# Designing a nanobody against a Microbacteriaceae excisionase family DNA binding protein

Target sequence (possibly a single domain of the protein): MISTLEEARRSPVATLTLKEAGQILGINPRTVSGAIAAGEVPAVRFGRRVLIPRERFIAMLDGRTAVTR

Starting nanobody (VHH): QVQLVESGGGVVQPGRSLRLSCAASGSTSSIKVMGWYRQAPGKQRELVASISIIDSSTNYADSVKGRFTISRDNSKNTMYLQMNSLKPEDTAVYYCYAIVIEEGPDGTAERDDYWGQGTQVTVSS

In silico complex, binder last:
């Protein structure tokens, strides 16, 4: 289970679950899903499934952290 | 399952105003975005306005910016579209829509889109 940004950086898996993204962000998965729908968290759609690309998620946080400091 | 019911459509003269309502019922706790699309005869359905349920941020088509305002009443699961300074080009069937995202059994997200039946808006002299 990925729960920190450092664990996400080391993961060999291309995607994150809603729970993993929520744990990294410090918010619940329902809030992550809202952010996906609003276009605030990167996502790709395959039919009904919505996937969080790990590298784009990390890049968002690196850039957002650098900008908002 | 989510049901969406529009109301407030009608026939109005150019320059007048109209307010559309969309009431959501059923399993509404997973709705993340609500909004309006419209479709004029012979044209593709186009986004008019949307609102995030999470942070109330809004998005508008360029053709309606400054004239239309989307809003919602959290306590009633009802969304509104205030349409001011209406033009003949606004004539269309207006559809309420909602985006639902839930966690699937494998921890990924599953998205479903819901549509209302549509309400006719006609702007004519």
């Amino acid at each position: 289970m990925i729960s920190t940004l450092e664990e996400a950086r080391r993961s060999p898996v291309a995607t994150l679950t809603l729970k993993e993204a929520g744990q990294i962000l410090g918010i619940n998965p329902r809030t992550v899903s809202g952010a996906i729908a609003a276009g605030e968290v990167p996502a790709v759609r395959f039919g009904r499934r919505v996937l969080i690309p790990r590298e784009r998620f990390i890049a968002m946080l690196d850039g957002r952290t650098a900008v908002t400091r | 399952q989510v049901q969406l019911v529009e109301s407030g459509g009608g026939v109005v003269q150019p320059g007048r105003s109209l307010r559309l309502s969309c009431a959501a019922s059923g399993s509404t706790s997973s709705i993340k975005v609500m909004g309006w699309y419209r479709q004029a005869p012979g044209k593709q359905r186009e986004l008019v306005a949307s609102i995030s349920i999470i942070d109330s941020s809004t998005n508008y088509a360029d053709s309606v910016k400054g004239r239309f305002t989307i809003s919602r009443d959290n306590s009633k699961n009802t969304m509104y579209l205030q349409m001011n300074s209406l033009k003949p080009e606004d004539t269309a069937v207006y559809y309420c829509y909602a985006i639902v995202i839930e966690e699937g059994p494998d921890g990924t997200a599953e998205r479903d889109d819901y549509w209302g039946q549509g309400t006719q808006v006609t702007v004519s002299s």

The target site combines a helical face around Ser33, Ile36 and Ala37 with an arginine-rich stretch holding Arg45, Arg48, Arg49, Val50 and Leu51. Leu18 and Glu40 also border the interface. The nanobody's CDR1 and CDR2 sit by the helical face, while CDR3 reaches across it and runs alongside the target's strand. Numbering is sequential along each chain and follows no antibody scheme.

Nothing here is measured in a lab: every structure and outcome is a computer prediction. Each candidate is made from the best design so far and compared with it, and all replacements are in the nanobody.

## 1. I101V

I101V, in CDR3, outperforms the starting design in silico and is kept. Ile101 rests against the target's Ser33, Ile36 and Ala37, whereas the shorter valine reaches only Ser33 and Ala37. The nanobody's Lys32 also loses its hydrogen bond to target Ser33. These losses do not explain the gain, though a smaller side chain may sit more easily against the helix.

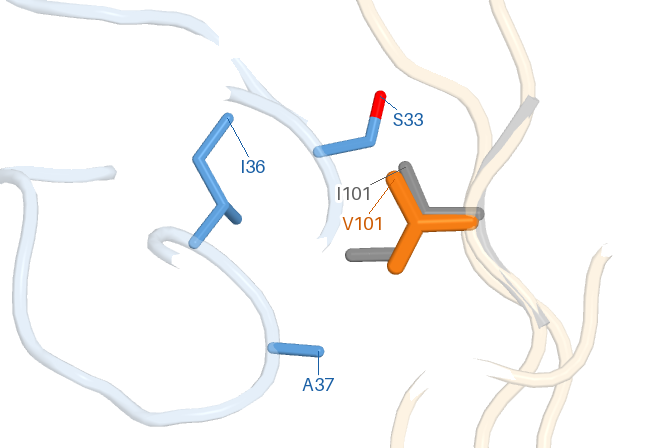
I101V beside target Ser33, Ile36 and Ala37, with the old side chain gray, the new one orange and target residues blue. Throughout, dashed lines are the polar contacts of just the one model drawn; the text follows the consensus of the predictions, so the two can differ.

## 2. S57R

With S57R in CDR2, the ranking stays about level, and the replacement is not kept. Ser57 has no steady contact, while arginine forms a salt bridge with target Glu40. The cost of shedding water and ordering a flexible side chain may offset the attraction.

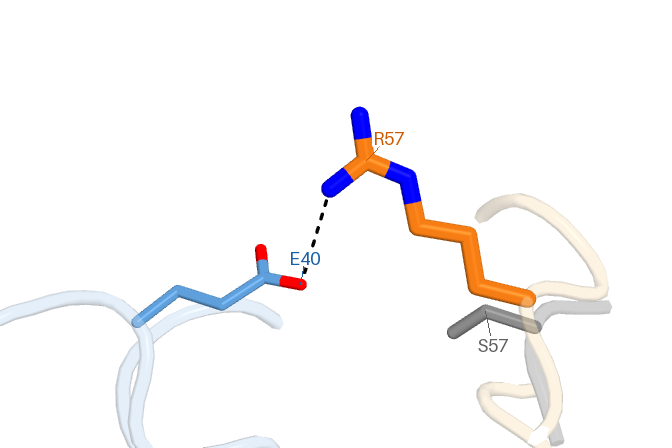
S57R near target Glu40.

## 3. S57R and R111W

Pairing S57R with R111W in CDR3 also makes little difference, so neither is kept. Arg57 again pairs with target Glu40. Tryptophan removes a positive charge beside target Arg45, preserves the contacts with Arg45 and Val50 and the backbone hydrogen bond to Arg48, and extends to Ile36 and Ala37. Nanobody Lys32 regains its bond to target Ser33. The chemistry looks favorable, so the contacts leave the flat result unexplained.

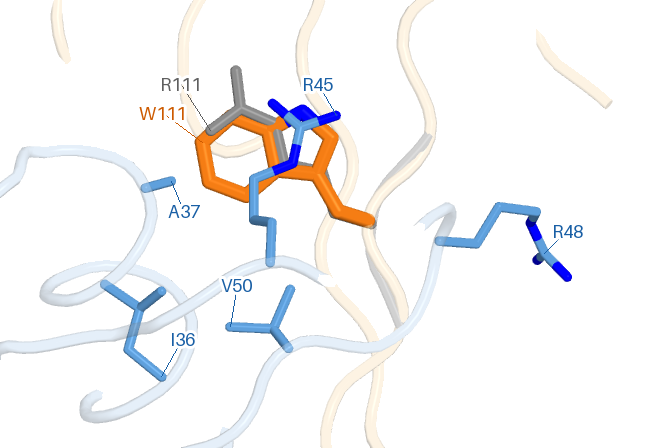
R111W among target Ile36, Ala37, Arg45, Arg48 and Val50.

## 4. V101I, D106S and T108I

The combination of V101I, D106S and T108I ranks far lower and is dropped. The model cannot place this candidate reliably, so its contacts are unknown. Serine cannot reproduce Asp106's salt bridge with target Arg49, and isoleucine removes the hydroxyl of Thr108, which lies against target Leu51. Restoring Ile101 also undoes the earlier gain. Any of these could contribute.

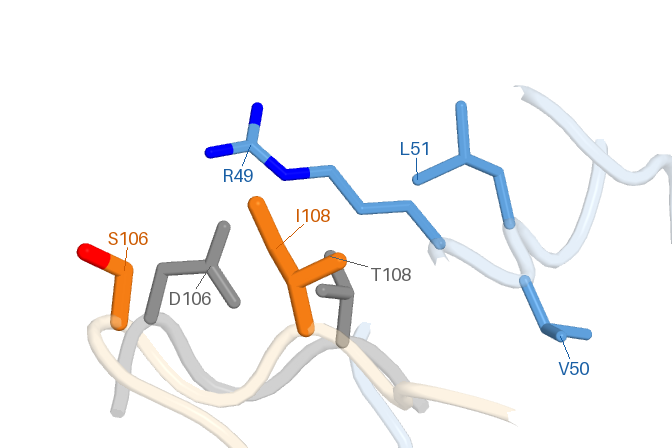
T108I and D106S near target Arg49, Val50 and Leu51.

## 5. A109G and R111W

Together, A109G and R111W come out ahead in the prediction, and both carry forward. Gly109 gives up alanine's side-chain contacts with target Leu18 and Val50 but retains the backbone hydrogen bond to Val50. Trp111 again spans the target's Ile36, Ala37, Arg45 and Val50. Within the nanobody, Lys32 recovers its bond to target Ser33, while Glu110 and Asp112 lie less closely against target Arg48.

Since tryptophan brings no clear gain in candidate 3, glycine may help the loop accommodate it. Neither replacement is tested alone, so the credit belongs to the pair.

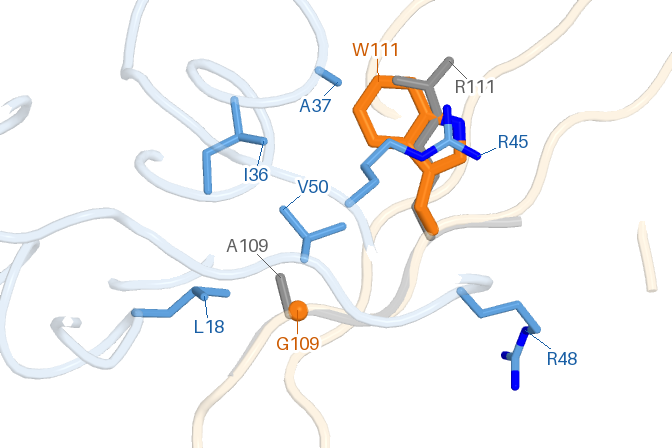
R111W and A109G with target Leu18, Ile36, Ala37, Arg45, Arg48 and Val50.

## 6. S57N, D106E and G107D

S57N, D106E and G107D underperform badly in silico and are discarded. No dependable binding arrangement emerges. Ser57 only grazes target Glu40, so the CDR3 changes are likelier causes. Glutamate lengthens the side chain that pairs with target Arg49, and aspartate may strain the loop where Gly107 makes a backbone hydrogen bond to target Leu18.

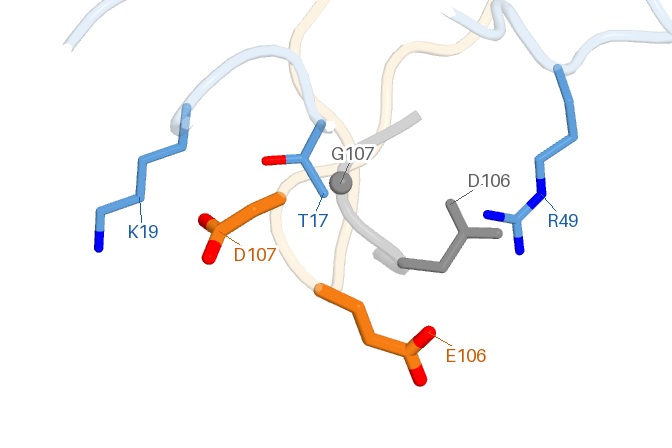
G107D and D106E near target Thr17, Lys19 and Arg49.

## 7. T108W and D112W

A candidate carrying T108W and D112W ranks lower and is set aside. Trp108 adds target Thr17 and Arg49 to the existing Leu51 contact. Trp112 lies against target Arg48 but cannot form aspartate's salt bridge. The added surface may not repay the lost charge pair, or the bulky rings may fit poorly.

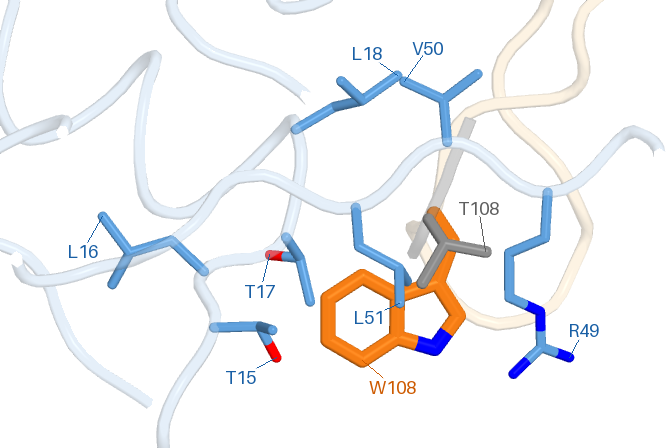
T108W with target Thr15, Leu16, Thr17, Leu18, Arg49, Val50 and Leu51.

## 8. V33Q

V33Q, in CDR1, comes out behind and is not kept. Valine nestles against target Ala37 and Ala38, which glutamine only brushes. These alanines offer methyl groups and no side-chain hydrogen bonding, so a compact hydrophobic residue probably suits them better.

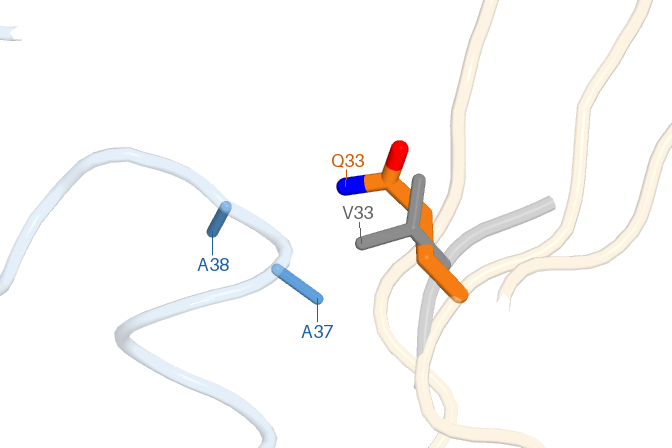
V33Q beside target Ala37 and Ala38.

## 9. G109P, D112T and D113S

The ranking falls steeply with G109P, D112T and D113S, and none is kept. The predicted placement is too uncertain to read contacts from. Proline restricts the backbone and lacks an amide hydrogen, which could disrupt Gly109's pairing with target Val50. The other replacements remove the charges that Asp112 and Asp113 offer to target Arg48 and Arg45, respectively.

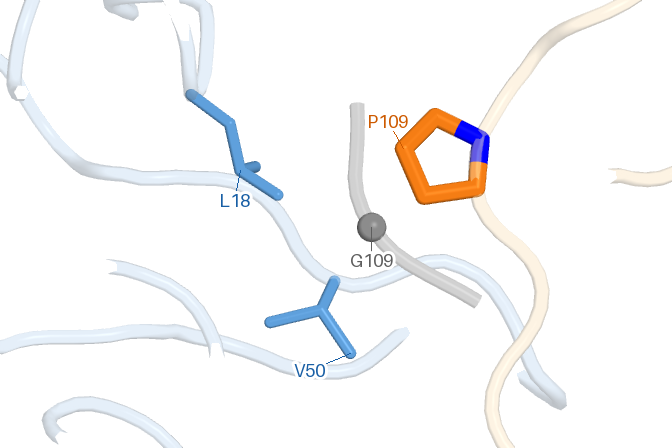
G109P near target Leu18 and Val50, with the candidate superimposed on the earlier design's pose.

## 10. V33I, W111Q and D113Y

V33I with W111Q and D113Y comes out far behind and is dropped. Ile33 preserves the contacts with target Ala37 and Ala38. Gln111 still meets target Arg45 and Val50 and bonds to the Arg48 backbone, but no longer reaches Ile36 or Ala37. Tyr113 trades a salt bridge with target Arg45 for a glancing contact, while nanobody Asp112 settles against target Arg48. The losses at 111 and 113 are the likelier causes, though their shares cannot be separated.

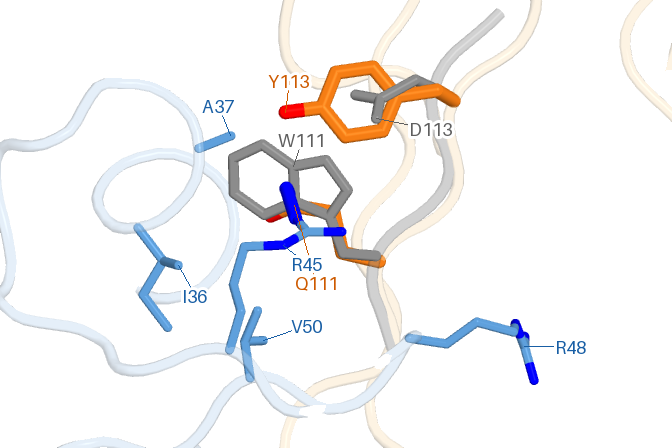
W111Q and D113Y with target Ile36, Ala37, Arg45, Arg48 and Val50.

## 11. V101P and G107I

V101P and G107I rank much lower and are discarded. The model finds no convincing way to seat the nanobody. Proline constrains the backbone where Val101 meets target Ser33, and branched isoleucine replaces the glycine bonded to target Leu18. Either could distort CDR3.

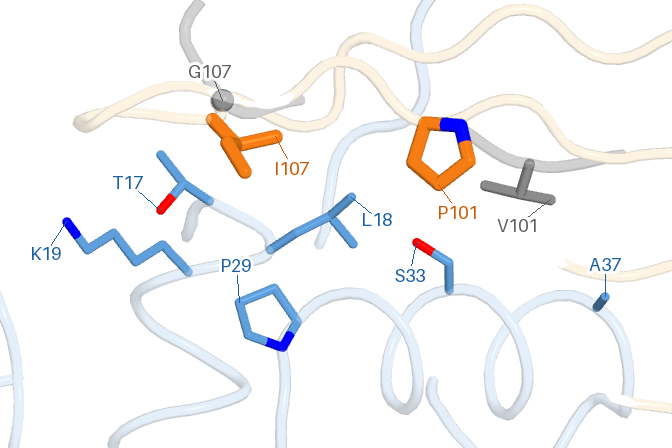
G107I and V101P with target Thr17, Leu18, Lys19, Pro29, Ser33 and Ala37.

## 12. K32N, D55S and G107A

This candidate, with K32N, D55S and G107A, underperforms by a wide margin and is not kept. Asn32 still touches target Gly34 and Ala37 but loses lysine's contact and hydrogen bond with Ser33. Ser55 removes a negative charge near target Glu40 without making a steady contact. Ala107 touches target Thr17, and the backbone bond to Leu18 disappears. Even a methyl group may be too much at 107, although Asn32 could share the blame.

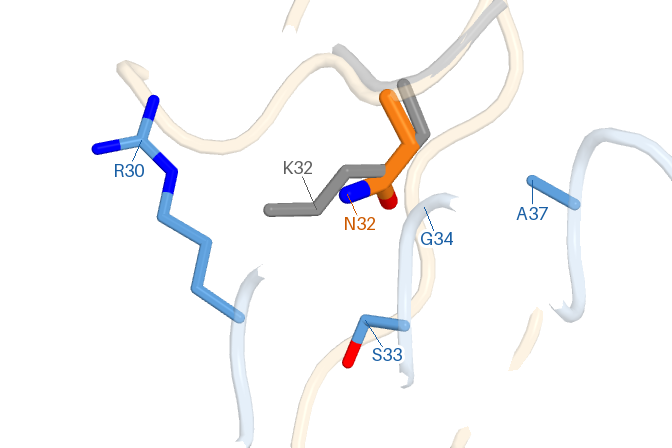
K32N beside target Arg30, Ser33, Gly34 and Ala37.

## 13. E110Q

E110Q leaves the ranking essentially unchanged and is not adopted. Glutamine gives up the salt bridge with target Arg48 and only skims Arg48 and Arg49. That bridge appears dispensable, perhaps because nanobody Asp112 also pairs with the same arginine.

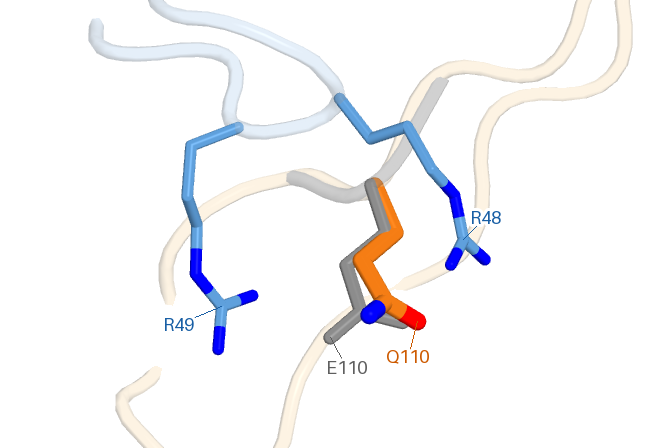
E110Q near target Arg48 and Arg49.

## 14. E103L

With E103L the design ranks lower, so Glu103 stays. Leucine retains the contact with target Leu18 and adds Pro29, and nanobody Gly107 gains a backbone hydrogen bond to target Lys19. These additions do not account for the decline. Losing a negative charge near a positively charged site is one possible reason.

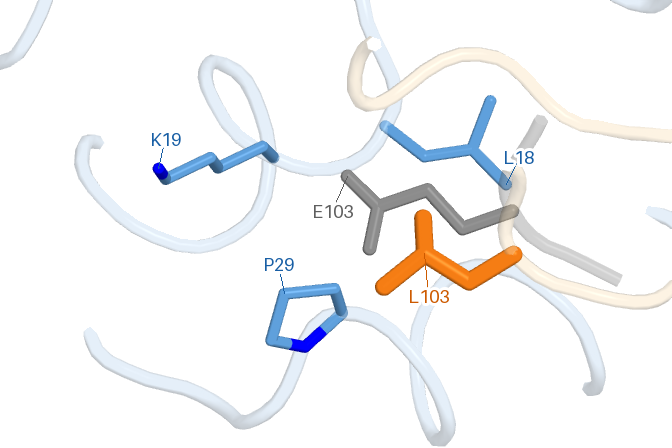
E103L with target Leu18, Lys19 and Pro29.

## 15. D55S, S57R and G104L

D55S, S57R and G104L outperform the best design so far in silico, and all carry forward. Ser55 removes the like charge near target Glu40, with which Arg57 now forms a salt bridge. In CDR3, Leu104 lies against target Arg49, where glycine has no steady contact, and Glu110 again rests along target Arg48.

S57R makes no clear difference in candidates 2 and 3, which retain Asp55. Removing that acid may let the bridge count, but Leu104 could equally supply the gain.

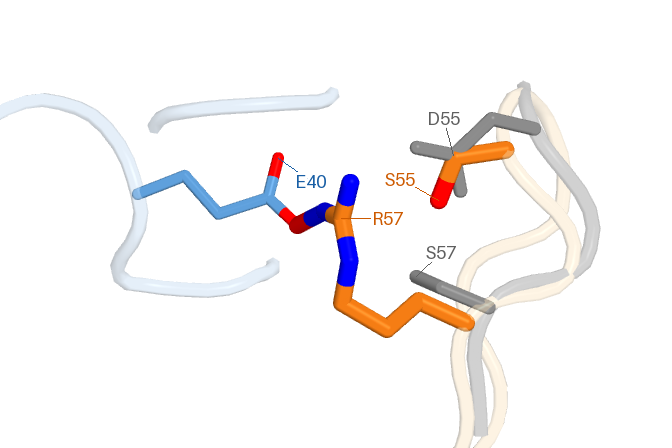
D55S and S57R near target Glu40.

## 16. S55D and L104P

S55D and L104P come out well behind in the prediction and are dropped. The nanobody adopts a different pose, with Asp55 touching target Leu5 and forming a salt bridge with Arg9. Pro104 has no steady contact in place of leucine's with target Arg49. Earlier designs hold the original site with Asp55, so proline's effect on the loop, alone or combined with the restored acid, is a plausible cause.

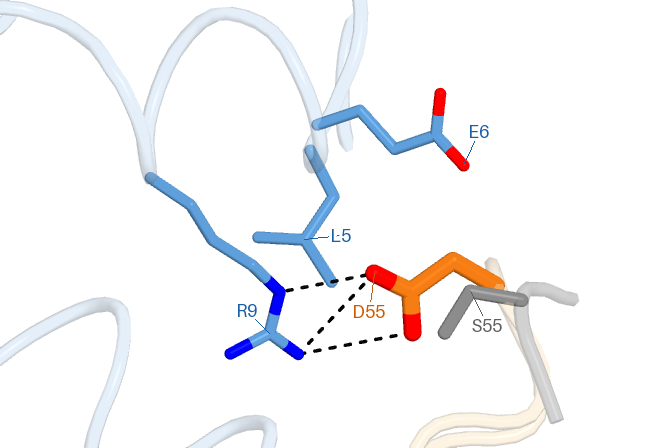
S55D near target Leu5, Glu6 and Arg9, with the previous binder superimposed on the candidate's pose.

## 17. G109S and D112G

The pair G109S and D112G ranks far lower and is not kept. Ser109 retains the backbone bond to target Val50 and adds contact with Leu18. Gly112 forfeits the salt bridge with target Arg48, and nanobody Val33 loses touch with target Ala38. Losing Asp112 again accompanies a decline, but a polar serine beside hydrophobic Leu18 may also hurt.

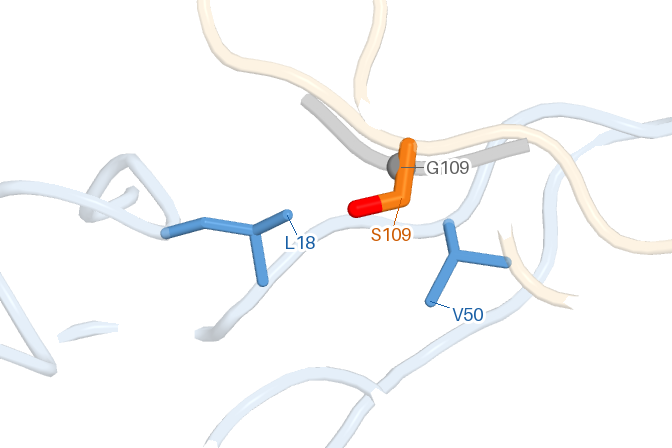
G109S beside target Leu18 and Val50.

## The resulting design

Candidate 15 is the best overall, carrying D55S, S57R, I101V, G104L, A109G and R111W. It ranks far above the starting nanobody, and its interface is predicted with confidence.

Final sequence: QVQLVESGGGVVQPGRSLRLSCAASGSTSSIKVMGWYRQAPGKQRELVASISIISSRTNYADSVKGRFTISRDNSKNTMYLQMNSLKPEDTAVYYCYAIVVEELPDGTGEWDDYWGQGTQVTVSS

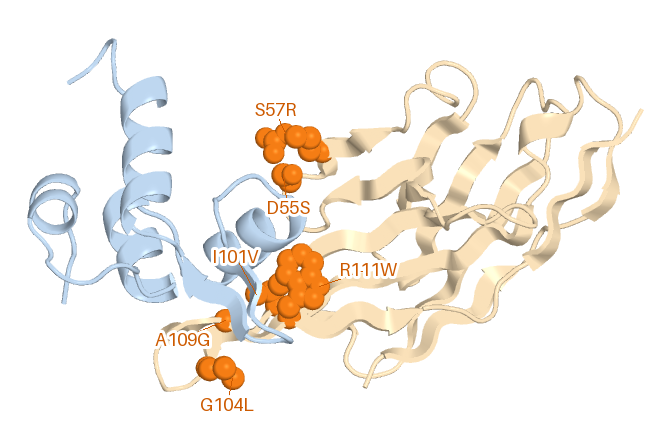
The final complex, with the target pale blue, the nanobody pale orange and side chains that differ from the start as orange spheres.

## What this target wants from a binder

The predictions favor a CDR3 whose backbone pairs with target Leu18, Val50 and Arg48 through Gly107, Gly109 and Trp111. Trp111, which ranks higher in combination with Gly109, also spans the hydrophobic surface between the target's helix and strand.

Around this core, the favored designs keep Asp106, Asp112 and Asp113 opposite target Arg49, Arg48 and Arg45, respectively, although these acids are only ever replaced alongside other residues. Glu103 is preferred to leucine, while position 110 tolerates neutral glutamine. Leu104 and Thr108 lie against target Arg49.

On the helical face, the predictions favor compact valines at 33 and 101, with Lys32 reaching target Ser33. Near target Glu40, the best design pairs a neutral Ser55 with a positive Arg57.

The changes to avoid, judging mostly from combined replacements, are any side chain at 107, new prolines in CDR3, loss of its aspartates and glutamine at 33. Extra contacts alone do not ensure stronger predicted binding.